# Fitting a nanobody to the helices and strand edge of a SnoaL-like protein

This site on a SnoaL-like domain-containing protein posed a mixed chemical problem. Its helical face placed acidic side chains, which are costly to bury without polar partners, beside a shallow, alanine-rich surface. Next to it, a strand offered backbone hydrogen bonds among both nonpolar and charged side chains. All structures and binding effects here were computed rather than measured, and may be mistaken.

Target sequence: MTDPVEVVDAYFAGVTAADPQAVADLFAADAVLQNAAGTLTGADAIRRMYENGLAPGAMKPNPKLLVVDGENVAVEIDLIANGSAVALADFFTIRNGKIERLAIYSLTPTDGRLFDKVGVDPDAA

Starting nanobody: EVQLVESGGGVVQPGGSLRLSCAASGFTLSDYSMYWYRQAAGIERELIAYIGRSGHTLYVDSVKGRFTISRDNSENTMYLQMNSLRAEDTGLYYCARGNITGSGRVYYLNPEYHWGQGTLVTVSS

Co-folded model of the target and the binder:
């Protein structure tokens, strides 16, 4: 699987299925994930973050507009996370069918509840 | 018109097997991501299996190793082979097509899937 659109489609299917290993398998071994809480490096660290955050029914992602330019993909997402509505934008860098980098931006103000792995509180900046 | 028709459901004893079919018309099945969902009484539909355009597959933990999603592009049909069936597999099984539109650099991953009517699987002694 080398099509960036398909990689992104599979990512959201894995999140919907609450399958942290299937999500992590889409990432390169040295991939970087960034969000408001901080930065994770490596597929194993990313898997553990999703293990902490994905329970059956907990995440209902609804991706919408997707823009592709070479290895880069940007996607708008309406997400229901544990019953709360969150508007996100994901920026993927995908090489050889693997996610090398994912940066998650939130249009909805957050209190850090989505990802507390690094302990960075956006309100503390 | 996009149509999906499920078949192959029935009554089976625990440990038995069934093969579900999803006959697609109005579109080329291999151009889209395809899904199997199931719905037990009183519960929302849950994703159980996914197959991407390249043939990449994903399963929820409860069916891994027992269920296999596949497709036959010459028959424009998707299948779900269900082995080692359990009482908790009882439910109405739906196939669904992902709704990806657009081309080039701009796509829309719409949340409203096209659904079949469902086929009933009952696992009982």
């Amino acid at each position: 699987m080398t099509d960036p659109v398909e990689v992104v489609d599979a990512y959201f299917a894995g999140v919907t299925a609450a399958d942290p290993q299937a999500v992590a398998d889409l990432f390169a071994a040295d991939a970087v994930l960034q969000n408001a809480a901080g930065t994770l490096t490596g597929a194993d660290a990313i898997r553990r973050m999703y293990e902490n955050g994905l329970a059956p029914g907990a995440m209902k992602p609804n991706p919408k507009l997707l823009v592709v330019d070479g290895e880069n993909v940007a996607v708008e997402i309406d997400l229901i996370a544990n019953g709360s509505a969150v508007a996100l934008a994901d920026f993927f860098t995908i090489r050889n069918g693997k996610i090398e980098r994912l940066a998650i931006y939130s249009l909805t103000p957050t209190d850090g509840r989505l990802f507390d792995k690094v302990g960075v509180d956006p309100d503390a900046a | 018109e996009v149509q999906l028709v499920e078949s192959g459901g029935g009554v089976v004893q625990p440990g038995g097997s069934l093969r579900l079919s999803c006959a697609a018309s109005g579109f080329t099945l291999s151009d889209y991501s395809m899904y199997w969902y199931r719905q037990a009484a009183g519960i929302e539909r849950e994703l159980i299996a996914y197959i991407g355009r390249s043939g990449h597959t994903l399963y929820v933990d409860s069916v891994k190793g027992r269920f296999t999603i596949s497709r036959d592009n010459s028959e424009n049909t998707m299948y779900l082979q269900m082995n080692s069936l359990r009482a908790e597999d009882t439910g109405l099984y739906y196939c669904a097509r992902g709704n990806i539109t657009g081309s080039g650099r701009v796509y829309y991953l719409n949340p409203e899937y096209h659904w079949g009517q469902g086929t009933l699987v009952t696992v009982s002694s």

Residues are numbered sequentially along each chain, not by an antibody scheme. Each variant was made from the baseline, the best design up to that point.

## 1. Tyr50Leu

Tyr50Leu, in the nanobody's second binding loop (CDR2), gave a large predicted loss. The tyrosine had hydrogen-bonded to target Asp9 and rested against Asp9, Ala10 and Ala13. With leucine, no reliable binding pose emerged, suggesting that the flat ring, its hydroxyl or both mattered on this helix.

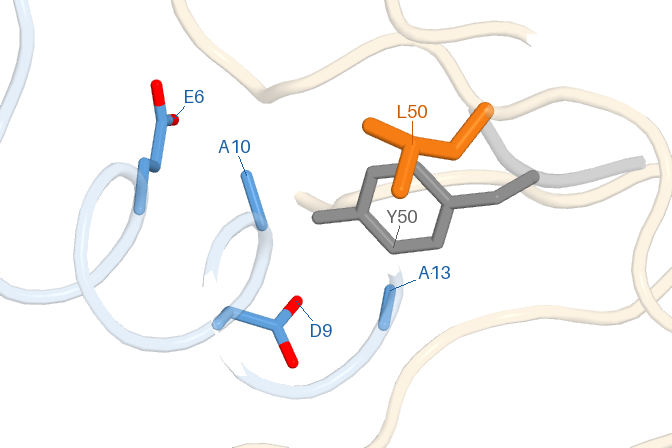
Tyr50Leu, with the old side chain gray, the new one orange, and target Glu6, Asp9, Ala10 and Ala13 blue. These views use one predicted model apiece and draw its polar contacts as dashes; the text follows the consensus of the predictions, so the two can differ.

## 2. Arg105Trp, Tyr107Trp and Leu109Thr

Combining Arg105Trp, Tyr107Trp and Leu109Thr in CDR3 brought a large predicted loss. The original residues had made backbone hydrogen bonds to target Val68, Leu66 and Lys64, respectively, and Arg105 had formed a salt bridge with target Asp69. The variant could not be placed confidently. Lost charge and altered packing may both have unsettled the strand pairing.

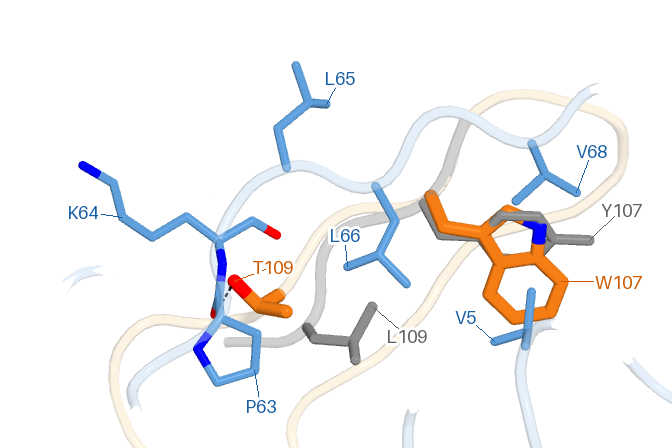
Tyr107Trp and Leu109Thr near target Val5, Pro63, Lys64, Leu66 and Val68.

## 3. Ile100Val, Thr101Asp and Tyr108Asn

The CDR3 mutations Ile100Val, Thr101Asp and Tyr108Asn produced a predicted gain and entered the baseline. Ile100 had grazed target Asp9, whereas valine settled against target Val5, a better chemical match. Position 101 had no lasting contact before or after. Asn108 gave up the tyrosine's packing on target Leu65 and only brushed target Lys64.

Elsewhere, binder Val106 gained contact with target Val67, while binder Arg105 and Tyr107 stopped packing against target Val68. The loop seemed to have resettled, and no single mutation could be credited.

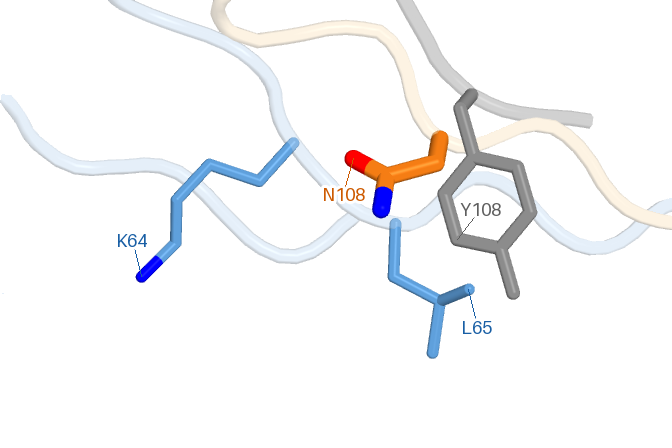
Tyr108Asn beside target Lys64 and Leu65.

## 4. Leu58Gly

With Leu58Gly in CDR2, the predicted loss was large. Leucine had covered target Ala13, Gly14 and Ala22, and without it the complex had no dependable pose. Such small target residues probably needed the binder to supply the nonpolar bulk, which glycine could not do.

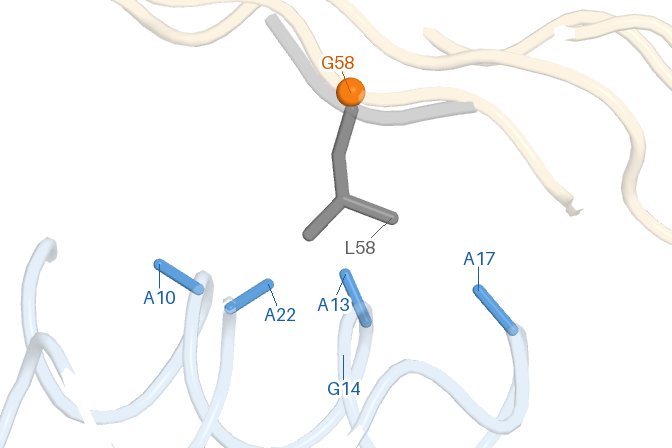
Leu58Gly, laid onto the earlier design's pose, near target Ala13, Gly14 and Ala22.

## 5. Ser33Arg and Val100Met

Ser33Arg in CDR1 and Val100Met in CDR3 together caused a large predicted loss. Serine had hydrogen-bonded to target Asp9, and valine had touched target Val5. No convincing pose remained. Although arginine can pair with aspartate, the longer side chains may have lacked room so close to the helix.

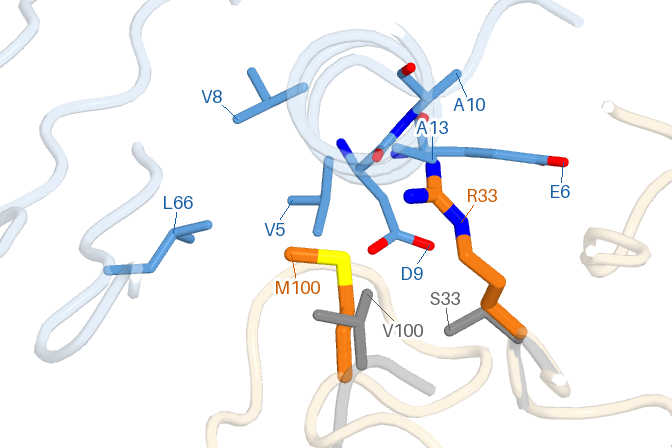
Ser33Arg and Val100Met, overlaid on the earlier pose, near target Val5, Glu6 and Asp9.

## 6. Val106Gly

Val106Gly in CDR3 led to a predicted loss. Valine had leaned on target Val67, while glycine only skimmed target Leu66. Binder Arg105 lost its backbone bond to target Val68, and binder Tyr35 and Tyr50 lost their hydrogen bonds to target Asp9. Valine favors an extended backbone, so flexible glycine may have loosened the interface well beyond its own position.

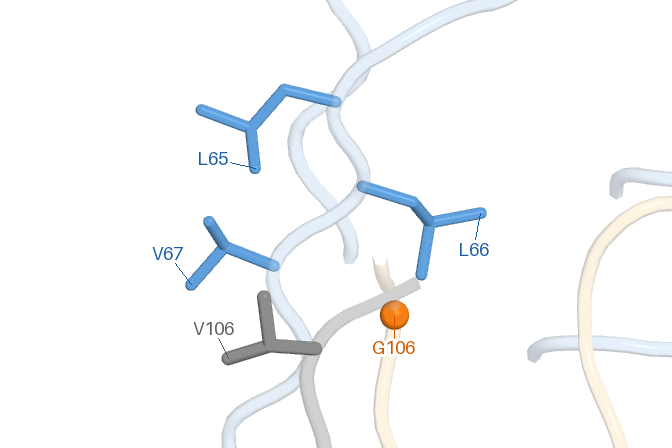
Val106Gly alongside target Leu65, Leu66 and Val67.

## 7. Ser33His and Ser54His

For Ser33His in CDR1 with Ser54His in CDR2, the result was a large predicted loss. Ser33 had hydrogen-bonded to target Asp9, and Ser54 had held target Glu6 through both backbone and side chain. The variant's placement was uncertain. Histidine can also donate hydrogen bonds, but one or both rings probably fitted poorly where a small hydroxyl had sat.

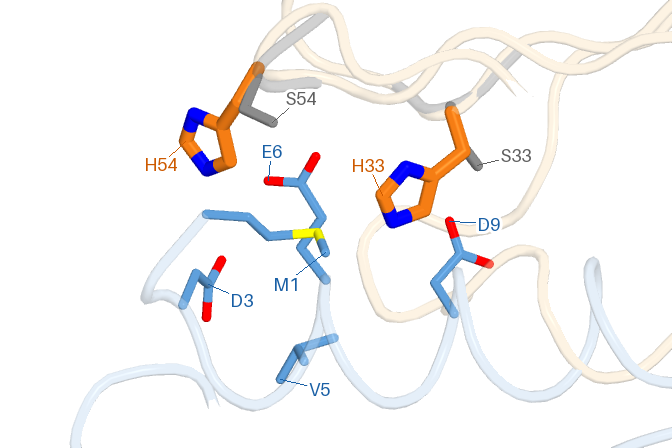
Ser33His and Ser54His, superposed on the earlier pose, with target Met1, Glu6 and Asp9.

## 8. Tyr35Ile and Leu109Phe

Pairing Tyr35Ile in CDR1 with Leu109Phe in CDR3 gave a large predicted loss. Isoleucine lost the tyrosine's hydrogen bond to target Asp9 and found no steady partner. Phenylalanine kept leucine's contacts with target Pro63, Lys64 and Leu66 and also reached Asp9 and Val75.

Packing shifted elsewhere, with new contacts at target Asp9 and Val68 and lost ones at Glu6, Ala13 and Thr16. Surrounding the aspartate with nonpolar groups while removing a polar partner was a plausible cost.

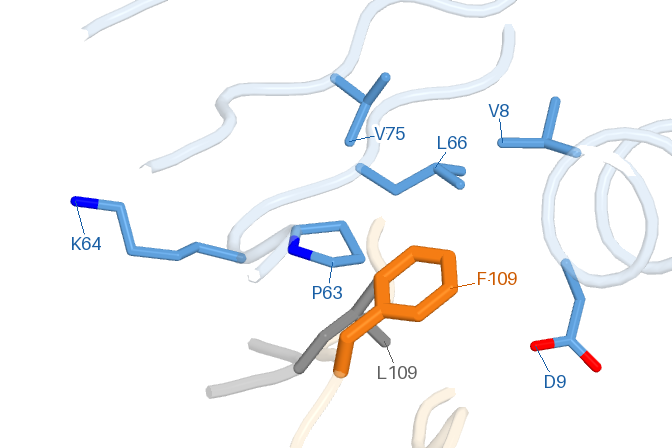
Leu109Phe among target Asp9, Pro63, Lys64, Leu66 and Val75.

## 9. Leu58Ile

Leu58Ile in CDR2 yielded a predicted gain and was carried forward. Isoleucine retained leucine's contacts with target Ala13, Gly14 and Ala22 and added Ala10. The two side chains are the same size, so branching nearer the backbone apparently suited this shallow patch better.

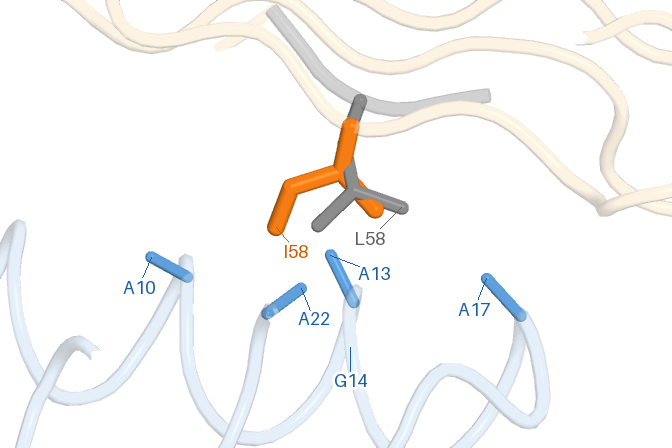
Leu58Ile facing target Ala10, Ala13, Gly14 and Ala22.

## 10. Tyr50Leu, Gly102Tyr and Gly104Thr

Tyr50Leu, joined by Gly102Tyr and Gly104Thr in CDR3, produced a large predicted loss. Tyr50 had covered target Asp9, Ala10 and Ala13, while the glycines had lightly touched target Asp3 and Val68, respectively. No trustworthy pose was found. Tyr50Leu alone had done similar damage earlier, leaving the effect of replacing the glycines unknown.

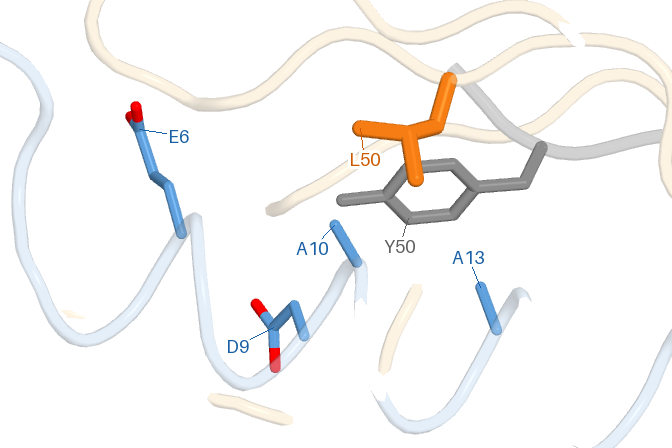
Tyr50Leu beside target Glu6, Asp9, Ala10 and Ala13.

## 11. Ser103Arg and Leu109Met

Together, Ser103Arg and Leu109Met in CDR3 brought a predicted gain, and both joined the baseline. Neither residue at 103 steadily engaged the target. Methionine preserved leucine's packing against target Pro63, Lys64 and Leu66 and its backbone bond to that lysine, while binder Val106 lost its packing on target Val67. Flexible methionine may have fitted more comfortably, but the contacts did not explain the gain.

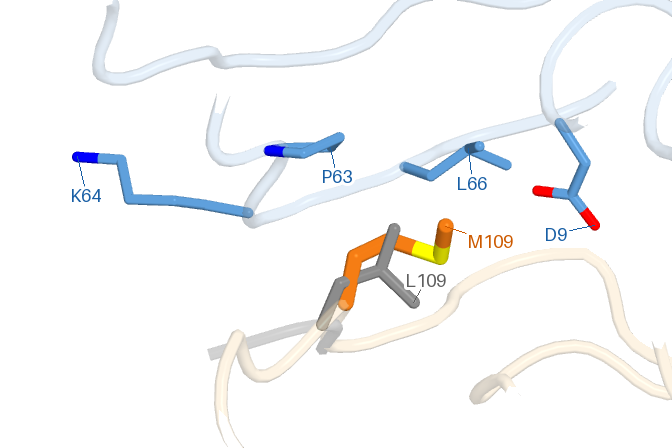
Leu109Met near target Asp9, Pro63, Lys64 and Leu66.

## 12. Tyr107Trp, Asn108Glu and Pro111Thr

The CDR3 combination Tyr107Trp, Asn108Glu and Pro111Thr showed a predicted loss. Tryptophan kept the backbone bond to target Leu66 but packed against target Val5 and Val68 instead of Leu66. Position 108 stayed peripheral, threonine lost proline's faint contact with target Asn62, and binder Met109 stopped packing against target Lys64. Either the larger ring or the removal of rigid proline could have shifted the loop.

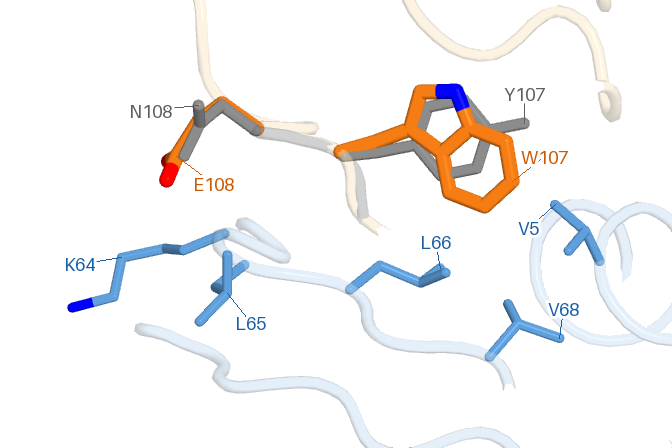
Tyr107Trp and Asn108Glu with target Val5, Lys64, Leu65, Leu66 and Val68.

## 13. Met109Trp

On its own, Met109Trp in CDR3 caused a large predicted loss. Tryptophan kept all of methionine's strand contacts and also pressed against target Asp9, as phenylalanine had in variant 8. This suggested that a bulky ring here crowded the aspartate or shielded it from water, making the extra contact a liability.

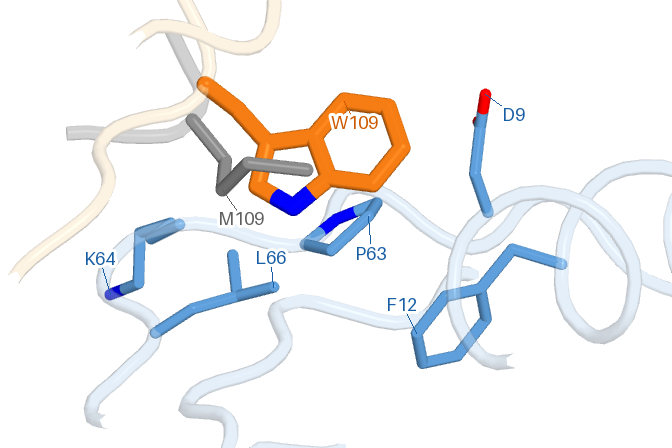
Met109Trp among target Asp9, Phe12, Pro63, Lys64 and Leu66.

## 14. Ser54His, Arg105Leu and Tyr107Leu

When Ser54His in CDR2 accompanied Arg105Leu and Tyr107Leu in CDR3, a large predicted loss followed. Serine had hydrogen-bonded to target Glu6, arginine had paired with target Asp69, and tyrosine had lain against target Leu66. The variant had no reliable pose. Leucine could not replace the salt bridge, though any of the three mutations might have contributed.

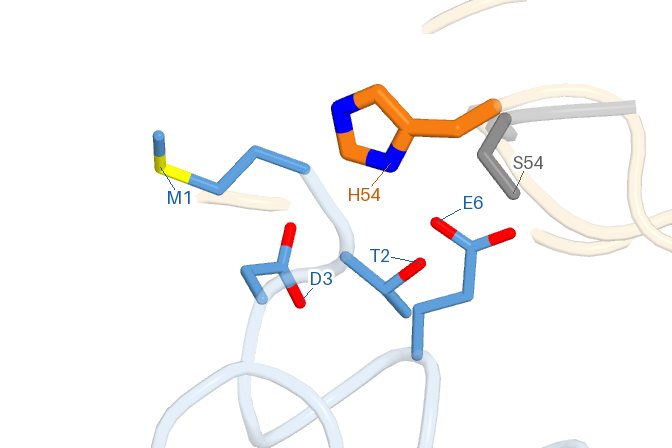
Ser54His near target Met1, Thr2, Asp3 and Glu6.

## 15. Ile58Leu and Asn108Asp

Ile58Leu in CDR2 plus Asn108Asp in CDR3 resulted in a large predicted loss. Of isoleucine's four partners, leucine retained only target Ala13, consistent with the preference seen in variant 9. Asparagine had grazed target Lys64 and Leu65, and aspartate grazed only the lysine, forming no salt bridge. Its share of the loss was unclear.

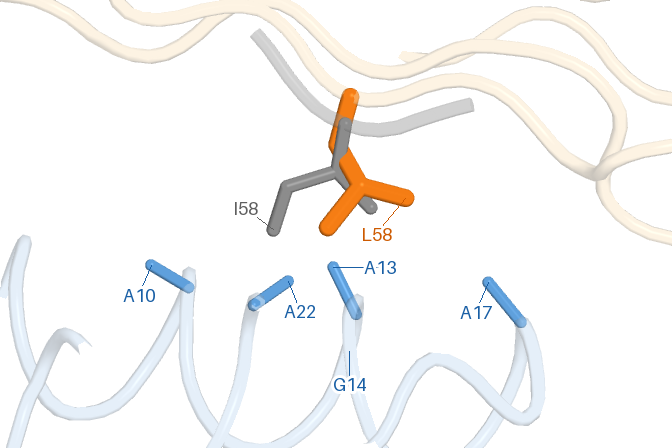
Ile58Leu opposite target Ala10, Ala13, Gly14 and Ala22.

## 16. Tyr59Phe and Tyr107Ala

Tyr59Phe in CDR2 and Tyr107Ala in CDR3 amounted to a predicted loss. Both rings at 59 made only glancing contact with target Ala17 and Asp19. Alanine kept the backbone bond to target Leu66 but lost the packing there. Binder Arg53 and Met109 also lost packing against target Glu6 and Lys64, respectively. Removing the ring at 107 seemed the likelier cause, although it was not tested alone.

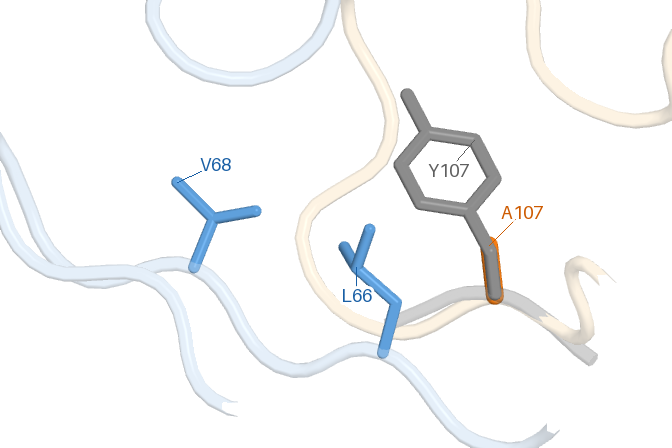
Tyr107Ala beside target Leu66 and Val68.

## What this target wants from a binder

The best design was variant 11, a large predicted gain over the start with a confidently modelled interface. It carried Leu58Ile, Ile100Val, Thr101Asp, Ser103Arg, Tyr108Asn and Leu109Met.

Final nanobody: EVQLVESGGGVVQPGGSLRLSCAASGFTLSDYSMYWYRQAAGIERELIAYIGRSGHTIYVDSVKGRFTISRDNSENTMYLQMNSLRAEDTGLYYCARGNVDGRGRVYNMNPEYHWGQGTLVTVSS

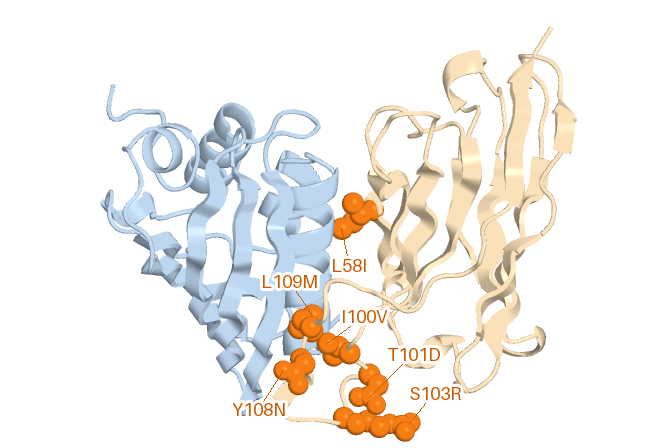
The final complex, with the target pale blue, the binder pale orange and side chains changed from the start as orange spheres.

Around the target's acidic residues, the predictions favored keeping small hydrogen-bond donors: binder Ser33 for target Asp9 and binder Ser54 for target Glu6. On the alanine-rich surface, they favored the binder's flat Tyr50 and branched, nonpolar Ile58. Binder Glu44, Arg53 and Lys64 supplied salt bridges, and binder Leu47, His56 and Val60 added packing, but none of these six was varied.

Along the target strand, the predictions favored backbone pairing through binder positions 105, 107 and 109. The preferred combination had arginine at 105 for target Asp69, valine at 106, tyrosine at 107 against target Leu66, and a nonaromatic hydrophobic side chain such as methionine at 109.

The clearest things to avoid in the binder, each a predicted loss by itself, were leucine at 50, glycine at 58 or 106, and tryptophan at 109. Enlarging the two serines or replacing Tyr35, Arg105 or Tyr107 was also disfavored, though only ever tested alongside other mutations.